The target, an orphan protein from Pseudoalteromonas: MPLITDQQPAEQIKKLLCELETLVNNNDADAAALQLEALNTCLKSWCESAEQPSSDELTATLAHINTILTQANSHKDDSFKALLKHKKSDKAISAYKST

The starting antibody Fv: VH: QVQLVQSGAEVKKPGASVKVSCKGSGYFYTLFLIHWVRQAPGQRLEWIGEIVMYLGWAKYNQKFKGRVTLTVDISASTAYMELSSLRSEDTAVYYCARNRFDGGPVPFLGIWGQGTLVTVSS VL: DVVMTQSPLSLPVTPGEPASISCRSSQSLLDSKGINRLNWYLQKPGQSPQLLIYGASNRDSGVPDRFSGSGSGTDFTLKISRVEAEDVGVYYCMQSLQDPLTFGQGTKVEIK

Computed backbone of the complex, before any changes:
């Protein structure tokens, strides 16, 4: 079977989250941005697979990502703005930054 | 505070489609699920599906497979539910809902929109 | 799908009287972390559902302490120690362990 168990995607996501958290805590914004992109790709693939994450699994993953994004925001430098960027306008981000 | 504001009531004919909106407020820098739940008159609440706000990944109750589409408009902070090929039994109040907290143990469906009545009649 | 079964379906109560609502699931709701994935909601007349209890026994913010939840696995109970007029409505249990999320039939509580 190409993907052997339904636990493989969840374990991969958990590993990627731990690595992202380490990079954020080490203030390595460029590496953290790349890791977040890898995480998004992996999560997309899991959600498109025959064995989709449950609502509980998805919620736990999002909660963990949100915790990491909050940690990244506490650094308050331009390198972490890529991690905090949603698909919103740059004006909205600039207004938030000025506070 | 976080609020979910839904679009107004709709009256539709069988075979038509309906698109209900759910606009969120009071959050920033968070990824969360928007769930869709309906309640037909005199019946229990029924989960339709969920979508990740800002990423657009959706999951569906198999009962609605092929008839429901969930989408998001990130710039408007709005989620949409479109239900096609409407039948009289689709007459219901449609709700959007999300978790109350962004982190830690999260109570499912803690914040609800006001509901949107969709009436399907000939 | 996990089937959620509530009893009673109708519960007329004299004000100040206790009330008890049962919810049974077709399979255990206990997750791998030891958490029962069972919530209770109240839908007051003309309103959206509101969360009362999550994780079988945790009151949501702002919920009066006259509401309590108990149970584990497949059998759960919501208790109201002293029913007040504002407690009128339909009470639902919901499981979040497995997709699709499923609700009980509802228990209509009304004051006599």
């Amino acid at each position: 079977m190409p993907l052997i168990t339904d636990q493989q995607p969840a374990e991969q996501i958990k590993k990627l989250l731990c690595e992202l958290e380490t990079l954020v805590n080490n203030n390595d914004a460029d590496a953290a941005a790349l890791q977040l992109e890898a995480l998004n790709t992996c999560l997309k693939s899991w959600c498109e697979s025959a064995e989709q994450p449950s609502s509980d699994e998805l919620t736990a993953t999002l909660a963990h990502i949100n915790t990491i994004l909050t940690q990244a925001n506490s650094h308050k430098d331009d390198s972490f703005k890529a991690l905090l960027k949603h698909k919103k306008s740059d004006k909205a981000i600039s207004a938030y930054k000025s506070t | 505070q976080v609020q979910l504001v839904q679009s107004g009531a709709e009256v539709k004919k069988p075979g038509a489609s309906v698109k209900v909106s759910c606009k969120g407020s009071g959050y920033f820098y968070t990824l969360f699920l928007i769930h869709w739940v309906r309640q037909a008159p005199g019946q229990r609440l029924e989960w339709i599906g969920e979508i990740v706000m800002y990423l657009g990944w959706a999951k569906y109750n198999q009962k609605f497979k092929g008839r429901v589409t969930l989408t998001v408009d990130i710039s408007a902070s709005t989620a949409y539910m479109e239900l096609s090929s409407l039948r009289s039994e689709d007459t219901a109040v449609y709700y959007c809902a999300r978790n109350r907290f962004d982190g830690g143990p999260v109570p499912f469906l803690g914040i609800w929109g006001q509901g949107t009545l969709v009436t399907v009649s000939s | 799908d996990v089937v959620m079964t509530q009893s009673p379906l109708s519960l007329p109560v004299t004000p100040g009287e206790p009330a008890s609502i049962s919810c049974r699931s077709s399979q255990s709701l206990l997750d791998s972390k030891g958490i029962n994935r069972l919530n209770w909601y109240l839908q007051k007349p003309g309103q959206s559902p509101q969360l009362l209890i999550y994780g079988a026994s945790n009151r949501d913010s702002g919920v009066p302490d006259r509401f309590s939840g108990s149970g584990s696995g497949t059998d759960f109970t919501l208790k109201i120690s002293r029913v007040e007029a504002e407690d009128v409505g339909v009470y639902y249990c919901m499981q979040s362990l497995q997709d699709p999320l499923t609700f009980g039939q509802g228990t209509k509580v009304e004051i006599k």

The site is mostly helical. Heavy L31, L33 and V52 cover a largely hydrophobic strip formed by the target's L58, T59, L62 and I65, while heavy W57 rests on target K44 and C47. At the polar end, heavy E50 hydrogen-bonds to target S55, and light R37 pairs with target D56.

Numbering is sequential along each chain, and residues not marked heavy or light are the target's. All structures and effects on binding here come from computation, not experiment. The starting Fv is our first incumbent.

## Design 1: heavy 59, 99, 102

Once heavy K59->Y, N99->Y and D102->I are introduced, the predicted interaction weakens. Heavy K59 lies against Q52 and hydrogen-bonds to the P53 backbone, whereas the other two only graze the target. Losing that bond is a plausible cost, but the variant cannot be placed reliably.

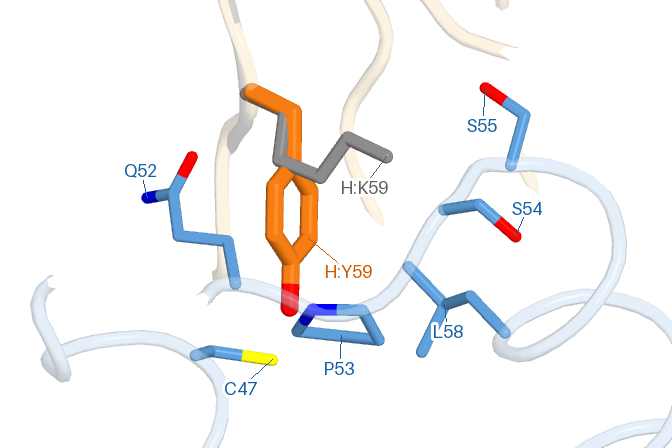
Heavy K59->Y overlaid on the incumbent's pose near Q52 and P53, with the old side chain gray, the new orange and target residues blue. Dashes in these pictures mark polar contacts in a single prediction; some don't hold up in repeat predictions, and the text doesn't count them.

## Design 2: heavy 57, 106, 108

The heavy W57->Y, V106->S, F108->K variant is predicted to bind worse. In the incumbent, heavy V106 and F108 both cover T59, and the tryptophan covers K44 and C47. The new contacts are uncertain, though more polar side chains probably pack less well.

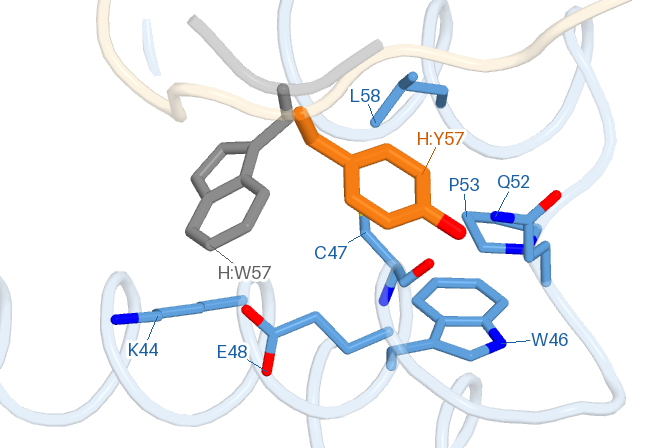
Heavy W57->Y on the incumbent's pose, beside K44 and C47.

## Design 3: heavy 29, 33, 57

With heavy Y29->G, L33->W and W57->E, modelled binding is looser. No dependable pose emerges. Glycine presumably forfeits the contact with L84, tryptophan may crowd L58 and L62, and glutamate offers C47 no ring.

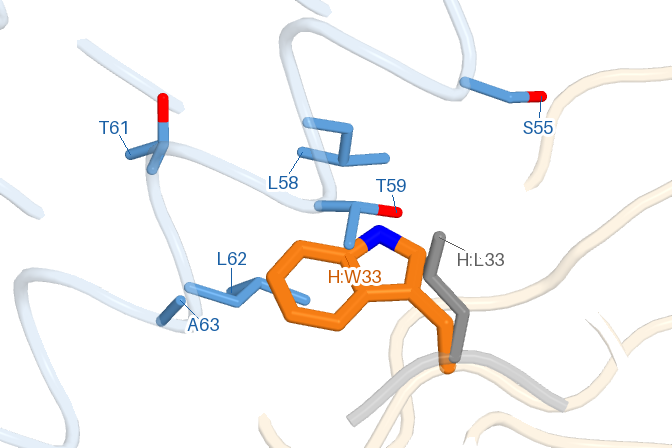
Heavy L33->W on the incumbent's pose, facing L58, T59 and L62.

## Design 4: heavy 33, light 37

After heavy L33->D and light R37->G, the computed interaction weakens. The geometry is unresolved, but either edit could hurt: aspartate brings charge to L58 and L62, and glycine cannot keep the salt bridge to D56.

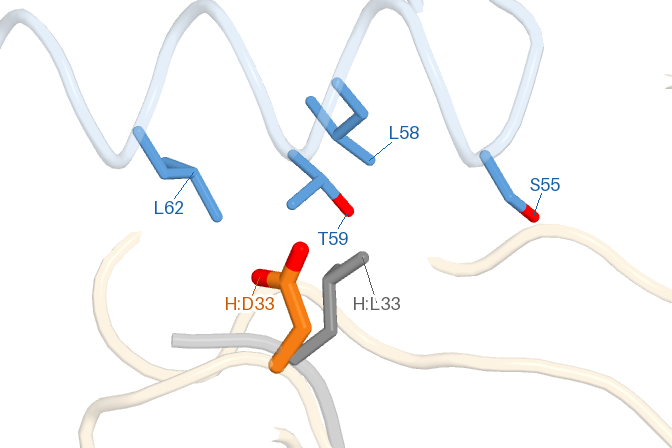
Heavy L33->D on the incumbent's pose, near L58 and L62.

## Design 5: heavy 57, 104, 106

The heavy W57->F, G104->S, V106->L variant is predicted to bind better and becomes the incumbent. Phenylalanine keeps K44 and C47 and adds L43, suggesting that a compact, nonpolar ring suits this patch. Heavy S104 now brushes T59 and A63, while heavy 106 trades packing on T59 for a glancing contact with D56. Their contributions cannot be separated.

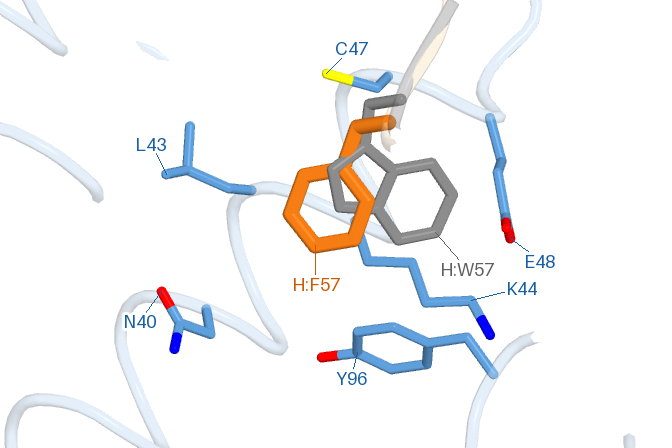
Heavy W57->F beside L43, K44 and C47.

## Design 6: heavy 58, 59

With heavy A58->H and K59->Y, predicted binding is far looser, and the placement is unreliable. Histidine adds bulk where alanine just reaches C47, and tyrosine replaces a lysine lying along Q52 and P53. This tyrosine has now lost twice, though never alone.

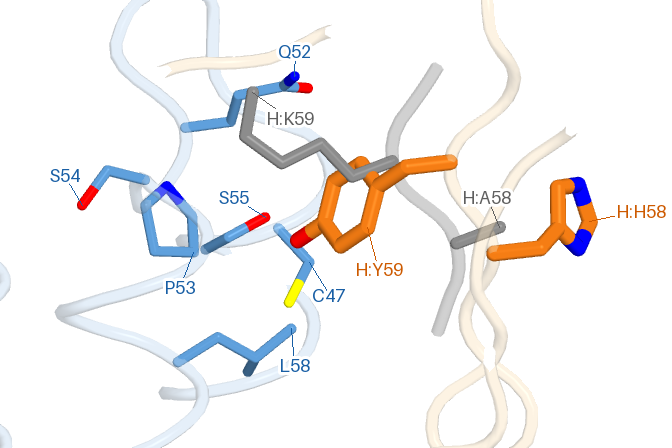
Heavy K59->Y and A58->H near C47, Q52 and P53.

## Design 7: heavy 31, 54, 58

Once heavy L31->T, Y54->E and A58->T are in, the modelled interaction weakens sharply. Heavy L31 contacts L62, I65 and K87, while the other two merely skim the target. Threonine may be too short and polar to replace that leucine, although there is no trustworthy pose to check.

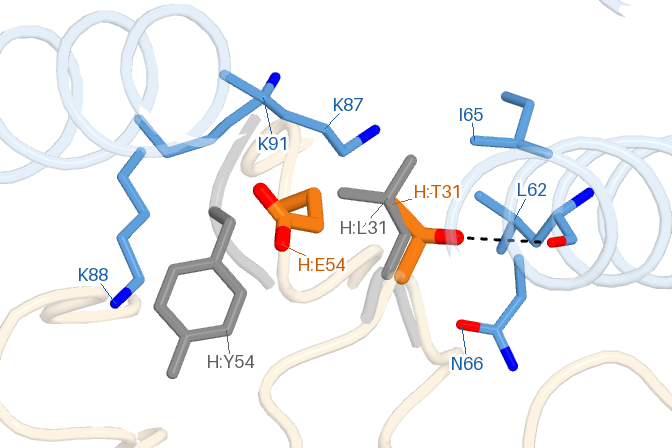
Heavy L31->T and Y54->E near L62, I65 and K87.

## Design 8: heavy 30, 33, light 99

The variant with heavy T30->D, heavy L33->Y and light D99->L is predicted to bind far worse. Its contacts are undetermined. In the incumbent, heavy T30 grazes N66 and light D99 hydrogen-bonds to the S55 backbone. Leucine cannot keep that bond, and tyrosine may be too bulky against L58, T59 and L62.

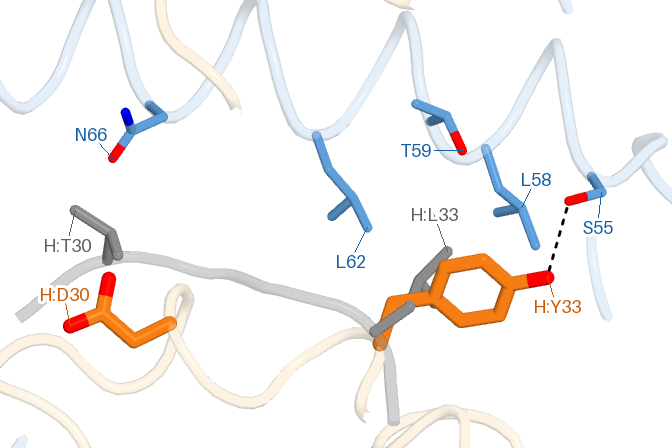
Heavy L33->Y and T30->D with L58, L62 and N66.

## Design 9: heavy 29, 57, light 99

With heavy Y29->K, heavy F57->P and light D99->F, computed binding is looser. The complex is poorly defined, but proline removes the ring covering L43, K44 and C47 and may distort the loop. The new lysine could also repel K88, which the tyrosine only brushes.

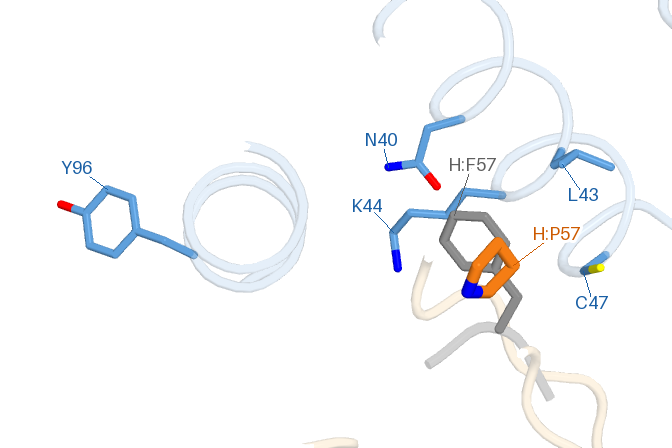
Heavy F57->P beside L43, K44 and C47.

## Design 10: heavy 29, 33, 55

After heavy Y29->H, L33->Y and L55->I, the predicted interaction weakens. Heavy Y29 and L55 have only marginal contacts, with K88 and N40 respectively. Suspicion therefore falls on a ring crowding L58 and L62, without a firm pose to confirm it.

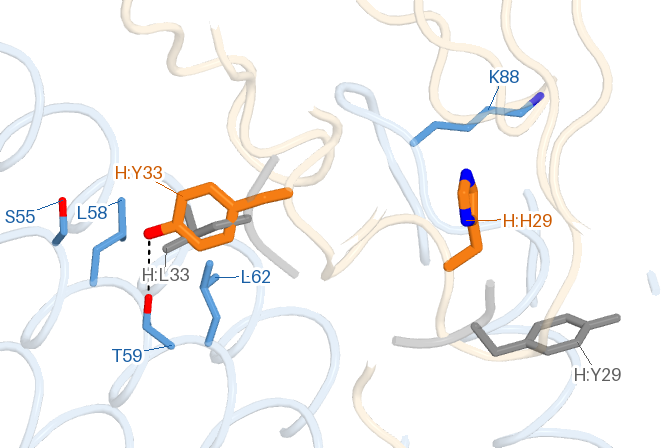
Heavy L33->Y and Y29->H with L58, L62 and K88.

## Design 11: heavy 33, 57, 102

The heavy L33->I, F57->D, D102->T variant is expected to bind far worse, and where it sits is unclear. Aspartate seems a poor substitute for a ring against L43 and C47. Isoleucine, branching near the backbone, may also fit L58 and L62 differently from leucine.

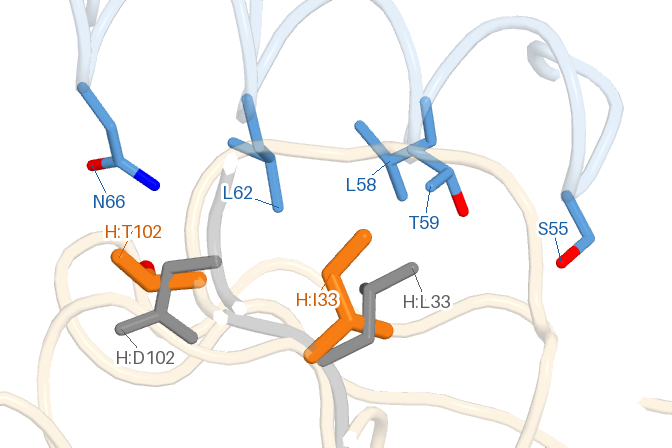
Heavy L33->I and D102->T on the incumbent's pose, near L58, L62 and N66.

## Design 12: heavy 28, 103, light 99

With heavy F28->D, heavy G103->V and light D99->L, predicted binding is tighter, and all three carry forward. The pose shifts. Light 99 gives up its hydrogen bond and only grazes S55, and neither new heavy residue holds a steady contact. Heavy L33 leaves L58 and L62, and heavy E50 stops packing against S55. These contacts do not explain the gain, but light L99, also in design 8, is evidently tolerable here.

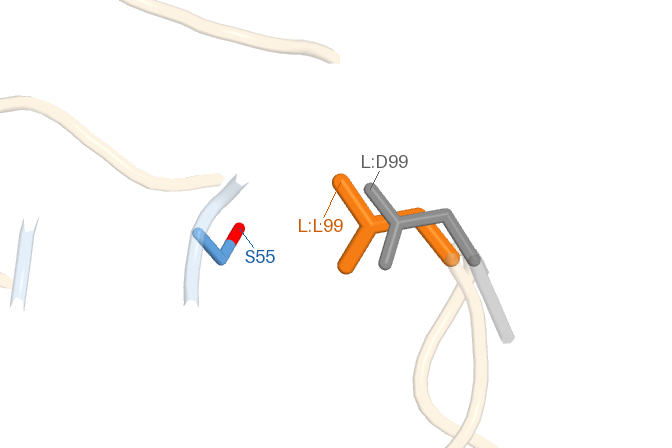
Light D99->L near S55, with the old binder laid onto the new pose.

## Design 13: heavy 33, 110

Once heavy L33->M and G110->A are introduced, the modelled interaction strengthens, giving a new incumbent. Where leucine rests on T59, methionine reaches S55 and L58, and heavy L106 picks up T59. A flexible, unbranched chain may suit the shifted pose. Heavy A110 has no stable contact but could act through loop shape.

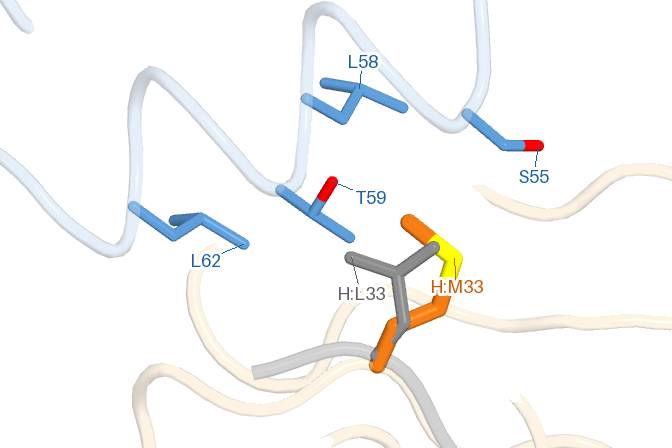
Heavy L33->M against S55, L58 and T59.

## Design 14: heavy 52, 102, 103

The heavy V52->A, D102->E, V103->G variant is predicted to bind better and takes over as incumbent. Alanine keeps L58 but releases L62, which heavy F101 also leaves. Meanwhile heavy Y29 gains K87 and heavy N99 gains T59. Heavy E102 and the restored glycine make no lasting contact, so the benefit may come from the loops resettling.

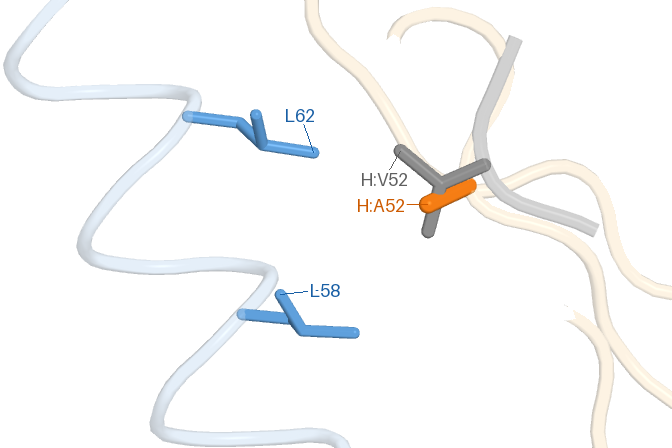
Heavy V52->A beside L58 and L62.

## Design 15: heavy 31, 56, 57

With heavy L31->Y, G56->V and F57->H, computed binding is far looser. Tyrosine keeps L62 and I65, loses K87, and adds L69, H86 and a hydrogen bond to N40. Valine settles on I93, while histidine loses Y96. Despite some new packing elsewhere, heavy M33, N99 and L106 all come off T59. That loss, with a more polar ring at heavy 57, may outweigh the additions.

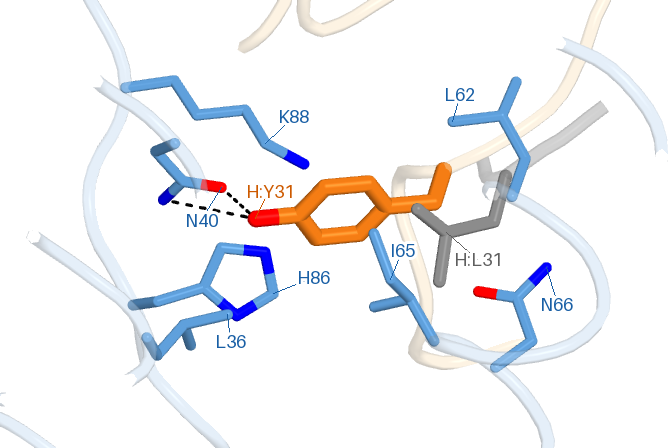
Heavy L31->Y among N40, L62, I65 and H86.

## Design 16: heavy 55, 101, light 37

After heavy L55->K, heavy F101->W and light R37->N, the predicted interaction weakens greatly, leaving no convincing pose. Lysine would bring charge to L43, tryptophan may overfill the space by A63 and N66, and asparagine cannot form the salt bridge to D56.

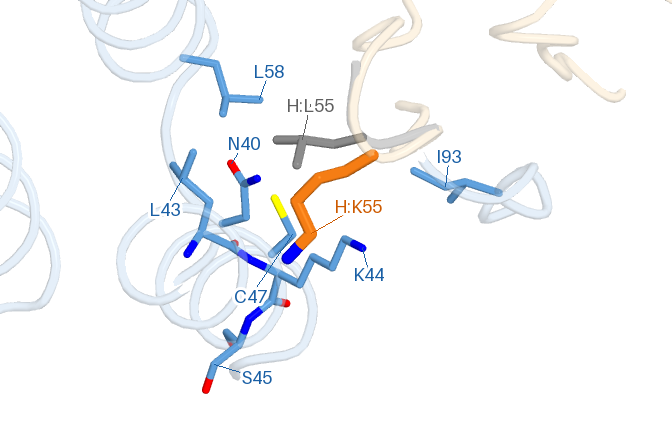
Heavy L55->K on the incumbent's pose, near N40, L43 and K44.

## What the target wants

The best is design 14, predicted to bind far better than the start, with moderate confidence in its interface. It carries heavy F28->D, L33->M, V52->A, W57->F, D102->E, G104->S, V106->L and G110->A, plus light D99->L.

Its sequence: VH: QVQLVQSGAEVKKPGASVKVSCKGSGYDYTLFMIHWVRQAPGQRLEWIGEIAMYLGFAKYNQKFKGRVTLTVDISASTAYMELSSLRSEDTAVYYCARNRFEGSPLPFLAIWGQGTLVTVSS VL: DVVMTQSPLSLPVTPGEPASISCRSSQSLLDSKGINRLNWYLQKPGQSPQLLIYGASNRDSGVPDRFSGSGSGTDFTLKISRVEAEDVGVYYCMQSLQLPLTFGQGTKVEIK

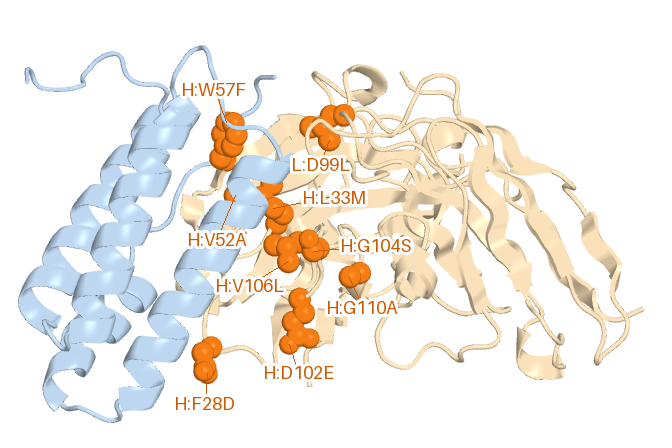
The final complex, with the target pale blue, the binder pale orange and side chains changed from the start as orange spheres.

No edit is tested alone, so each preference is an inference. The predictions favor moderately sized nonpolar side chains along the L58 to I65 strip: leucine at heavy 31, methionine at heavy 33 and, smaller still, alanine at heavy 52. They favor leucine at heavy 55 against L43, phenylalanine at heavy 57 against C47, and T59 kept covered by heavy M33, N99, L106 and F108. Heavy Y29, Y54 and F101 supply further aromatic packing. The polar pairings to retain are light R37 with D56, heavy E50 with S55, and heavy K59 with the P53 backbone.

The predictions disfavor charge at heavy 33, 55 or 57, large rings at heavy 33, and proline, histidine or tyrosine at heavy 57. They also suggest that new contacts elsewhere are a poor trade for uncovering T59.